# Fitting a nanobody to ribosomal protein bS6

The starting design is a 114-residue nanobody that rests all three CDR loops and part of its framework against bS6, a small ribosomal subunit protein from Verrucomicrobiota. All structures and binding outcomes here are computed, not measured.

Target: MKRYEGLYILETAGKEENIKEAIDKISDEIKAHKGKVENVQKMDKKPFARGDAERNEGYYVNIIFQAPNDALPGLRSKLALTGLIYRQLYIIEPPPPRVKAKPALETTKA

Starting nanobody: QVQLVETGGGLVQPGGSLRLSCTASGFALSYHNTTWYRQAPGKQRELVAVINSLDGETNYTDSVRGRFTISRDNTKNMVYLQMNSLKPEDTAVYYCNVPGNSSWGQGTQVTVSS

Backbone model:
Amino acid sequence: MKRYEGLYILETAGKEENIKEAIDKISDEIKAHKGKVENVQKMDKKPFARGDAERNEGYYVNIIFQAPNDALPGLRSKLALTGLIYRQLYIIEPPPPRVKAKPALETTKA
Amino acid sequence: QVQLVETGGGLVQPGGSLRLSCTASGFALSYHNTTWYRQAPGKQRELVAVINSLDGETNYTDSVRGRFTISRDNTKNMVYLQMNSLKPEDTAVYYCNVPGNSSWGQGTQVTVSS
Repeated sequence: MKRYEGLYILETAGKEENIKEAIDKISDEIKAHKGKVENVQKMDKKPFARGDAERNEGYYVNIIFQAPNDALPGLRSKLALTGLIYRQLYIIEPPPPRVKAKPALETTKA
Repeated sequence: QVQLVETGGGLVQPGGSLRLSCTASGFALSYHNTTWYRQAPGKQRELVAVINSLDGETNYTDSVRGRFTISRDNTKNMVYLQMNSLKPEDTAVYYCNVPGNSSWGQGTQVTVSS
């Protein structure tokens, strides 16, 4: 079992209820991969830098969870196939209170 | 007023290839993850392939990985599904969609039989 921080950018499609649905799906998929969700932190909506389109924005969510070492590739693939997530990034351990050098983004493929 | 149109289906022998097209009126597909689904008679609609709008990353259900390729042409506002090495179990109506859209197109029929 390792502890992960999952950084997710969700596709809102202009509906707030889609955010809750996506968070629920992420949590359920973590559990399906023998994980345990510790904490969910909802962040604000942010427009993408090139978004002068009618709607091109994402909703940022952090989820702290534990899972077996081999869970991440399957979890990432299942979540990506949903189409609800613009980006998912995983950090093996949360940073300590003092900032340390990034773990070279040893995140699973994003 | 959003509309999705699927084309390119047909009858093909096992081992054959088809290229499906998805186009949209009223919005740019490049701003949304685009997903291909399929539904065989008497079965639930299933996810087949996704292309990510941010980075173009593709993901596939296991049964089509290595045989199907999803791609996008933003200048034509089109998303494609190239289907190679087709098998009888690929027989279905194929649909494309984007997140949050409840208005499905008519789909395009793919039939793989000898």

Numbering is sequential along each chain. In CDR1, Tyr31 lies against target Arg50 and Ala53, while His32 and Asn33 hydrogen-bond to target Glu11. Asn33 also bonds to the target backbone at Gly83 and Ile85, as CDR2's Asn52 does at Ile85 and Tyr86. The binder's Leu47, Val50, Glu57 and Asn59 face a helical stretch of the target, and Pro99 in CDR3 meets target Glu11.

Each mutant is compared with its parent, the best design so far.

## The loops and their footing

Is binding enhanced by Tyr31Asn with Pro99Gly? No, predicted binding is greatly diminished. The changes remove the rings that lie against target Arg50, Ala53 and Glu11. The mutant has no reliable pose, so lost packing is only a plausible explanation.

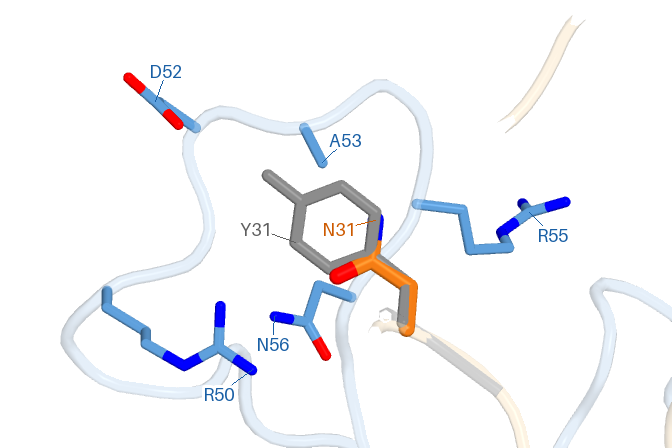
Tyr31Asn overlaid on the parent's pose near target Arg50 and Ala53, with the old side chain gray, the new orange and target residues blue. Here and below, any dashes link polar atoms that lie close in one sampled model; the discussion ignores those that don't recur across predictions.

Is Glu57Phe with Asn59Ser favourable or unfavourable? Unfavourable, the model predicts. In the parent, Glu57 forms a salt bridge with target Arg76, and Asn59 rests on target Ala80. Phenylalanine cannot supply that charge pairing, though where the new side chains settle is uncertain.

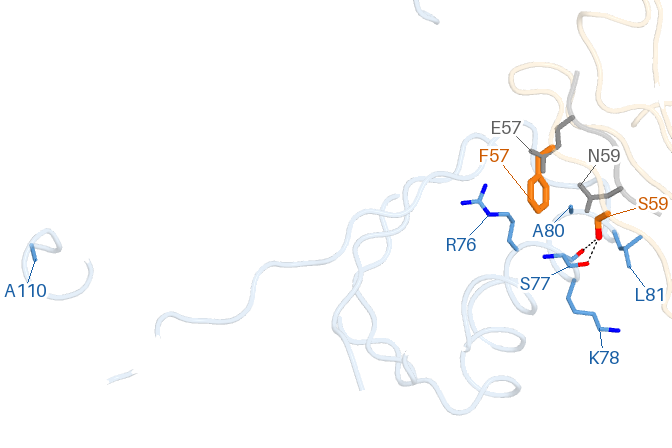
Glu57Phe and Asn59Ser near target Arg76 and Ala80.

Does Tyr31Asn with Leu54Arg weaken or strengthen the grip? It sharply weakens the predicted grip. Along with the CDR1 ring goes a CDR2 leucine that nestles against target Phe48 and Tyr86. No dependable pose emerges, and neither change can be blamed alone.

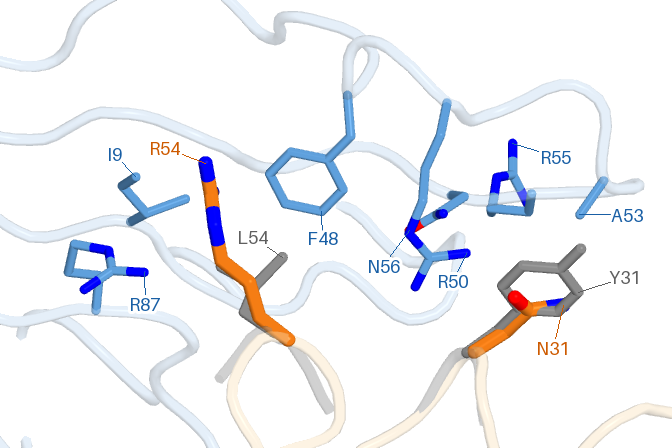
Tyr31Asn and Leu54Arg overlaid on the parent's pose near target Phe48, Arg50 and Arg87.

What does Asn33Thr with Val50Phe do to binding? Computed binding falls steeply. Threonine may not reach the target backbone as Asn33 does, and phenylalanine may be too bulky where Val50 meets target Leu81. The model cannot place this mutant well enough to check either idea.

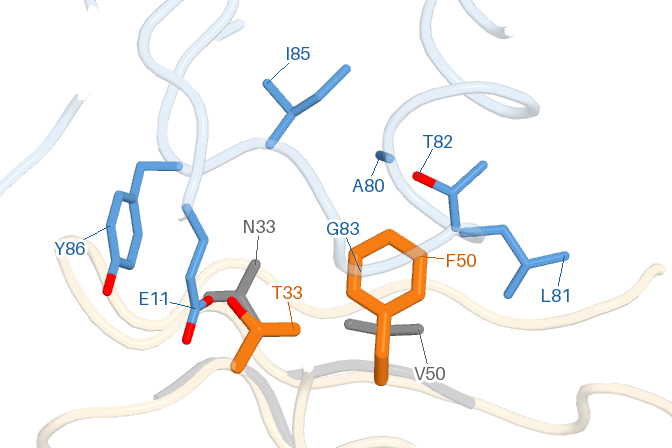
Asn33Thr and Val50Phe overlaid on the parent's pose near target Leu81, Gly83 and Ile85.

Does Asp55Tyr with Pro99Trp enhance binding? No, it diminishes predicted binding. Asp55 in CDR2 only grazes target Arg87, while Pro99 sits against target Glu11. Two large aromatics may be hard to accommodate, but their contacts are unresolved.

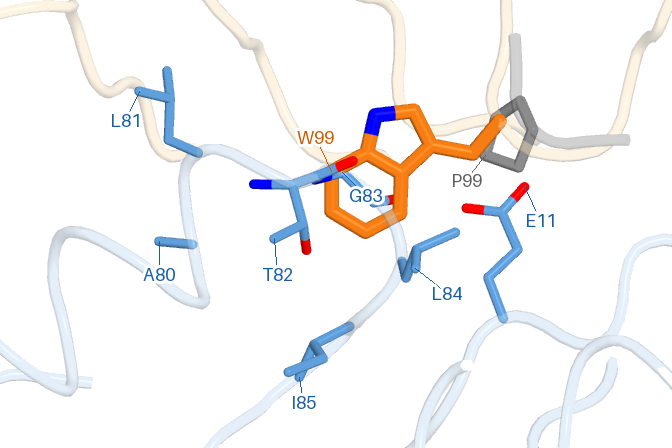
Pro99Trp overlaid on the parent's pose near target Glu11 and Gly83.

Is Leu54His with Glu57Tyr favourable or unfavourable? Strongly unfavourable in the model, which finds no trustworthy pose. A more polar ring replaces the leucine beside target Phe48 and Tyr86, and the acid paired with target Arg76 disappears. Either loss could matter.

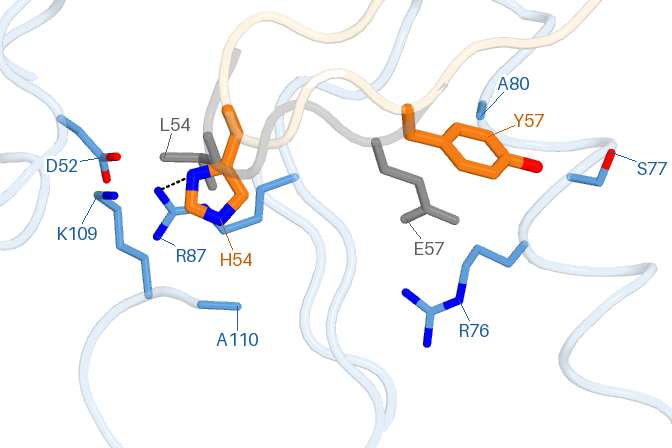
Leu54His and Glu57Tyr near target Arg76, Ala80 and Arg87.

## CDR2 and CDR3

Does Asn52Asp with Gly100Pro loosen or tighten the grip? It is predicted to loosen it, leaving the pose uncertain. Aspartate lacks the hydrogen-bond donor that Asn52 can offer the backbone of target Ile85 and Tyr86. Proline also stiffens CDR3 where glycine brushes target Ala13 and Asn18.

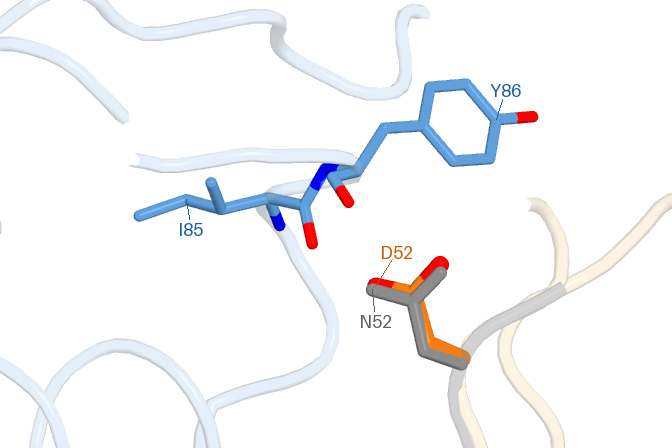
Asn52Asp overlaid on the parent's pose near target Ile85 and Tyr86.

What follows from Val50Ala with Gly100Arg? Greatly enhanced predicted binding, and this mutant becomes the parent. Ala50 still touches target Leu81. Where glycine offered almost nothing, Arg100 lies along target Glu11, Ala13 and Arg55 and hydrogen-bonds to the backbone of target Thr12. That reach plausibly outweighs the like charge of Arg55, although the smaller residue at binder position 50 may help too.

Other contacts shift. Binder Tyr31, Asn59 and Pro99 gain packing against target Asp52, Leu81 and Gly83, respectively. Tyr31 loses a backbone hydrogen bond to target Tyr86, and His32 and Pro99 let go of target Glu11.

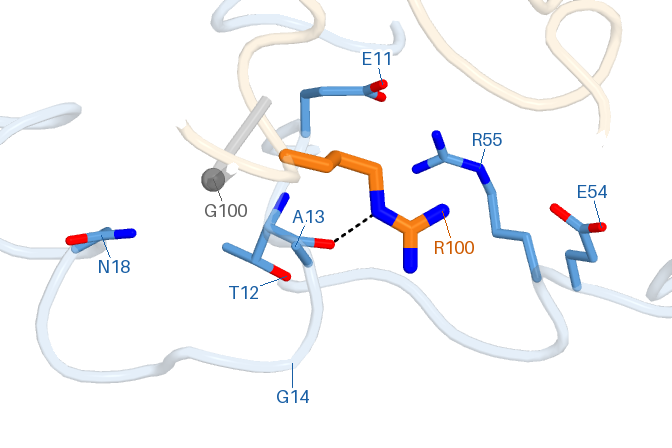
Gly100Arg near target Glu11, Thr12, Ala13 and Arg55.

## Facing target Asp52 and Tyr86

Is binding enhanced by Tyr31Asp with Leu54Gly? No, it is predicted to be much diminished. In this parent, Tyr31 lies against target Asp52 and Glu54, acids likely to repel an aspartate, and Asp31 meets target Ala53 instead. Leu54 covers target Tyr86 and Arg87, whereas glycine scarcely reaches Tyr86. Binder Asn52 also loses its bond to target Ile85.

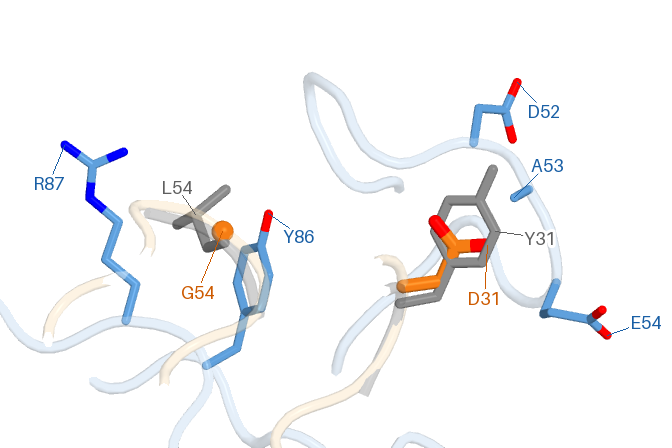
Tyr31Asp and Leu54Gly near target Asp52, Ala53 and Tyr86.

Is Tyr31Arg with Leu54Arg favourable or unfavourable? Favourable, by prediction, and both changes join the parent. Arg31 keeps the packing against target Asp52 and adds a salt bridge to it. Arg54 preserves contact with target Tyr86 and Arg87, despite the latter's like charge, and hydrogen-bonds to the Tyr86 backbone. Leu54Arg fares poorly alongside Tyr31Asn in the starting design, so its value may depend on its company.

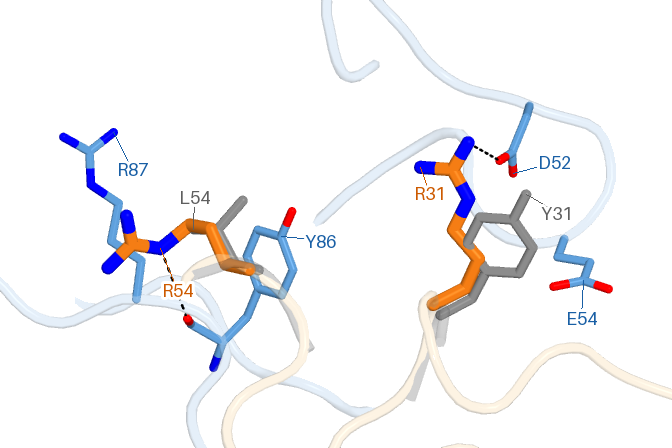
Tyr31Arg and Leu54Arg near target Asp52, Tyr86 and Arg87.

Does Arg31His with Ala50Glu weaken or strengthen the grip? It greatly weakens the modelled grip. Histidine, shorter and mostly neutral, is probably a poorer partner for target Asp52, while glutamate brings charge to the spot facing hydrophobic target Leu81. No firm pose is available to confirm this.

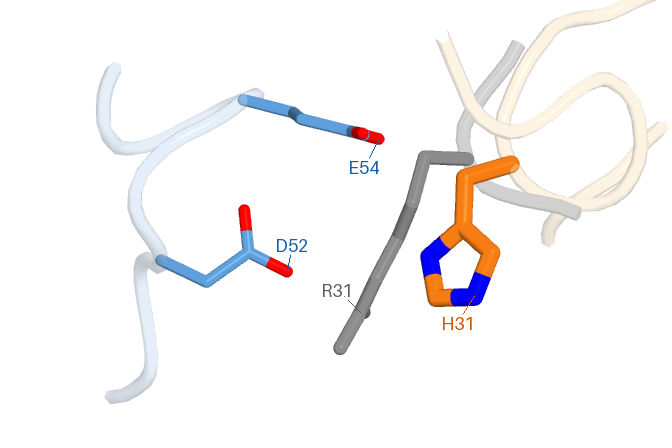
Arg31His overlaid on the parent's pose near target Asp52 and Glu54.

## Around target Glu11

How does Asn52Gly with Arg100Gly affect binding? Predicted binding drops heavily, and the mutant cannot be reliably placed. The changes strip away one side chain bonded to the backbone of target Ile85 and Tyr86 and another bonded to that of target Glu11. Two glycines may also slacken the loops.

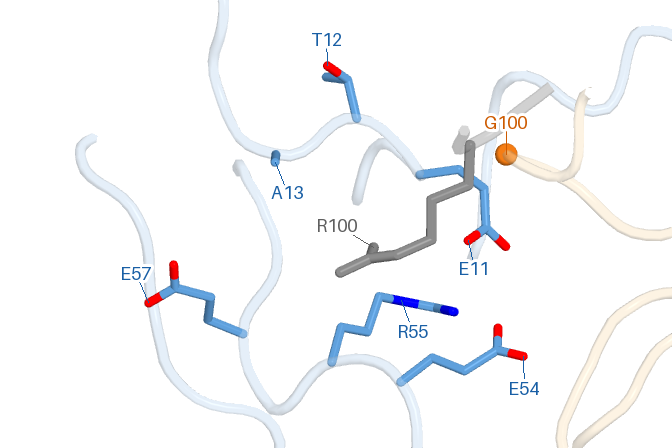
Arg100Gly near target Glu11 and Arg55.

Does Arg31Lys with Arg100Gln enhance binding? No, computed binding is far weaker. Lys31 keeps the salt bridge to target Asp52 but not the packing. Gln100 still touches target Glu11 but gives up the backbone bond and the contact with target Arg55. Arginine's broad, flat tip may offer something these substitutes lack.

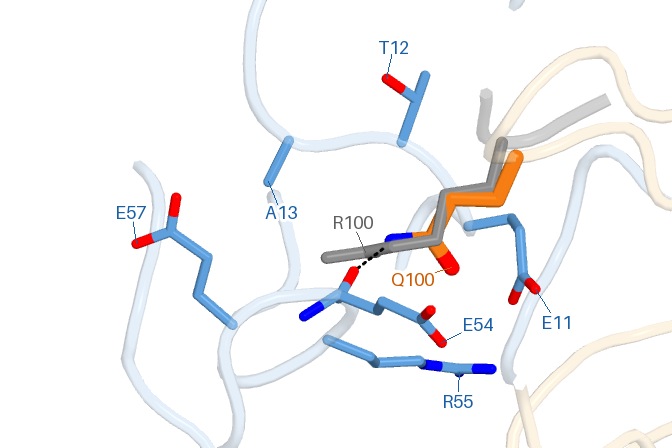
Arg100Gln near target Glu11 and Arg55.

Is Arg54Leu with Arg100Gly favourable or unfavourable? Highly unfavourable, the model says. Leu54 retains only packing against target Tyr86, and Gly100 merely skims target Lys15 and Asn18. Binder His32 and Pro99 regain target Glu11, and Arg31 gains a backbone bond to target Tyr86, but these apparently cannot replace the two arginines' contacts.

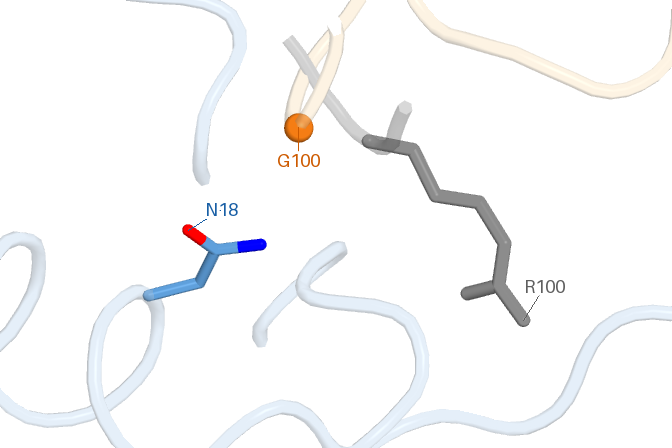
Arg100Gly near target Asn18, with the parent overlaid on the mutant's pose.

## Along the target from Arg76 to Arg87

Does Phe27Trp with Thr35Ser loosen or tighten the grip? It loosens the predicted grip. In CDR1, Phe27 grazes target Glu54, while tryptophan finds no lasting contact. Ser35, like threonine, brushes target Leu81, Thr82 and Gly83. These faint contacts explain little, and the effect may be indirect, since binder Arg100 loses target Glu11 as Pro99 picks it up.

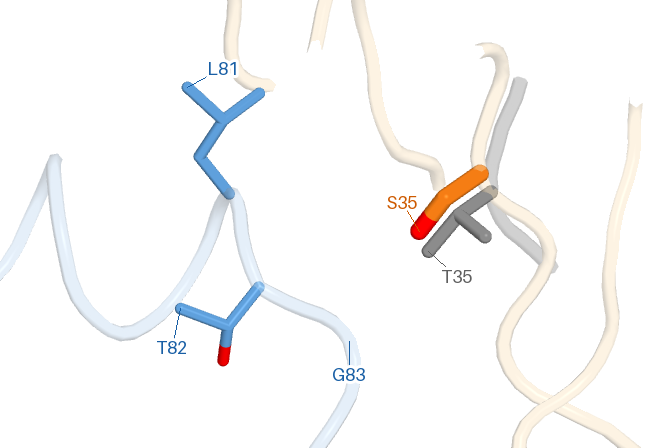
Thr35Ser near target Leu81, Thr82 and Gly83.

What is the consequence of Ser53Asn with Pro99Ala? Much reduced binding is predicted. Ser53 in CDR2 hardly meets target Glu11 and Tyr86, and Pro99 rests on target Gly83. Loop shape may be involved, but without a credible pose the cause stays open.

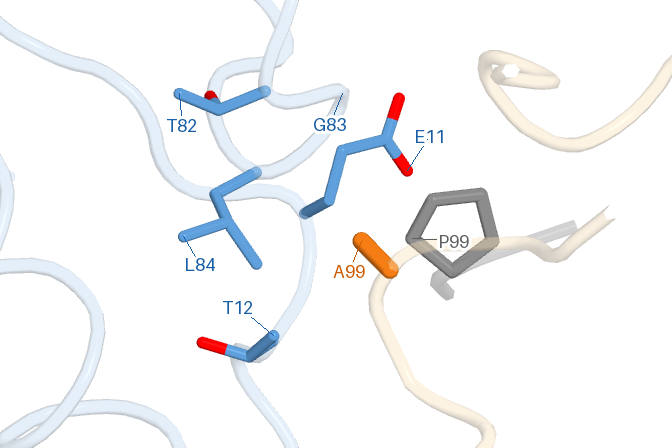
Pro99Ala near target Glu11 and Gly83.

Is binding enhanced by Arg54Met with Glu57Tyr? No, modelled binding is greatly diminished. Met54 still lies against target Tyr86 and Arg87 but lacks the backbone hydrogen bond. Tyr57 trades the salt bridge with target Arg76 for contact with target Ala80, which binder Asn59 loses. Packing seems a poor exchange for those polar links.

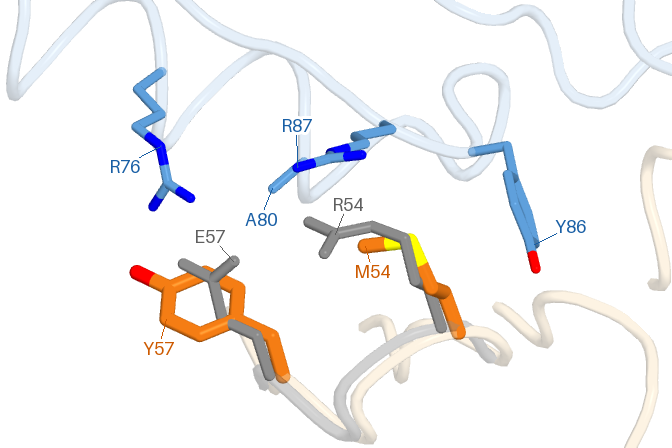
Arg54Met and Glu57Tyr near target Arg76, Ala80, Tyr86 and Arg87.

Is Arg54Tyr with Arg100Leu favourable or unfavourable? It is expected to be unfavourable. Tyr54 covers target Tyr86 and Arg87, Leu100 meets target Glu11 and Thr12, and binder Asn59 gains a hydrogen bond to target Ser77. Both arginines' bonds to the target backbone are gone, however, which may cost more than relief from like charges returns.

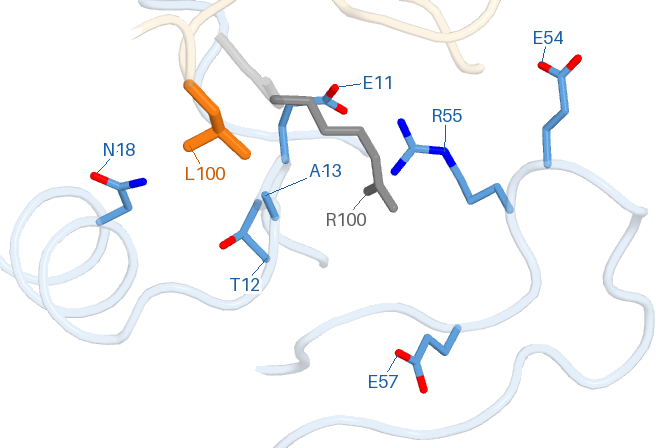
Arg100Leu near target Glu11, Thr12 and Arg55.

Does Glu57Gln with Pro99Asn weaken or strengthen the grip? It severely weakens the computed grip. Neutral Gln57 loses target Arg76, Asn99 loses target Gly83, and neither finds a steady partner. Binder Arg100 also releases target Glu11, suggesting that the proline helps position its neighbour.

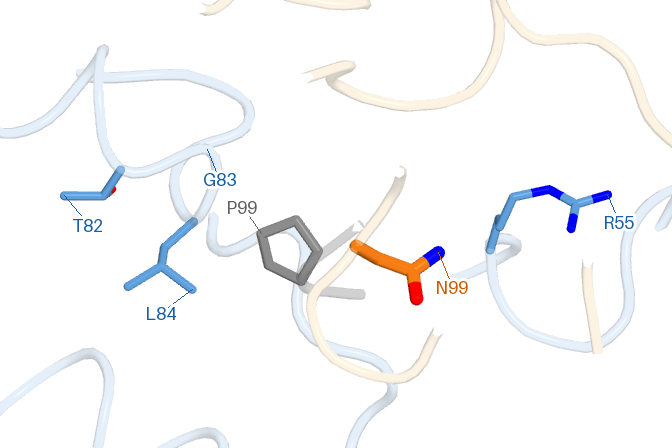
Pro99Asn near target Arg55 and Gly83.

## The whole interface

The best design carries Tyr31Arg, Val50Ala, Leu54Arg and Gly100Arg. It is predicted to bind far better than the starting design, with moderate confidence in the modelled interface.

Final nanobody: QVQLVETGGGLVQPGGSLRLSCTASGFALSRHNTTWYRQAPGKQRELVAAINSRDGETNYTDSVRGRFTISRDNTKNMVYLQMNSLKPEDTAVYYCNVPRNSSWGQGTQVTVSS

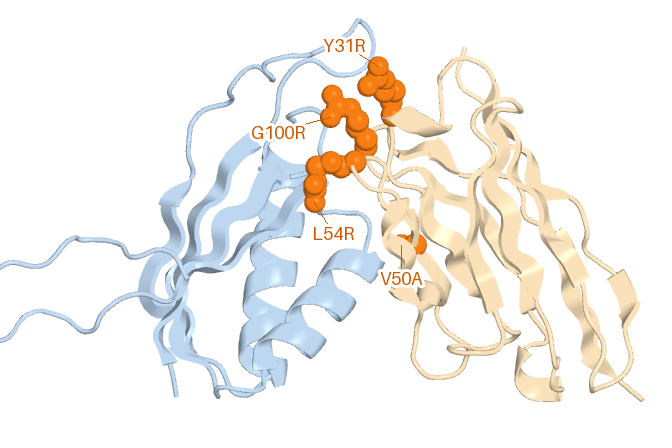
The final complex, with the target pale blue, the binder pale orange and the changed side chains as orange spheres.

The predictions favour long side chains that both pack and make polar bonds at three binder positions: Arg31 against target Asp52, Arg54 along target Tyr86 and Arg87, and Arg100 at target Glu11. They also favour keeping Asn33 and Asn52 for bonding to the target backbone, an acid at 57 for target Arg76, and proline at 99 against target Gly83. Binder Leu47, a small nonpolar residue at 50 and Asn59 surround target Leu81.

Designs fare worse in the model when they put acids at binder positions 31, 50 or 52, add bulk at 50, remove the charge at 57, replace Pro99 or exchange the arginines for side chains that only pack. Because the changes come in pairs, each of these preferences is an inference about a position's share in the outcome.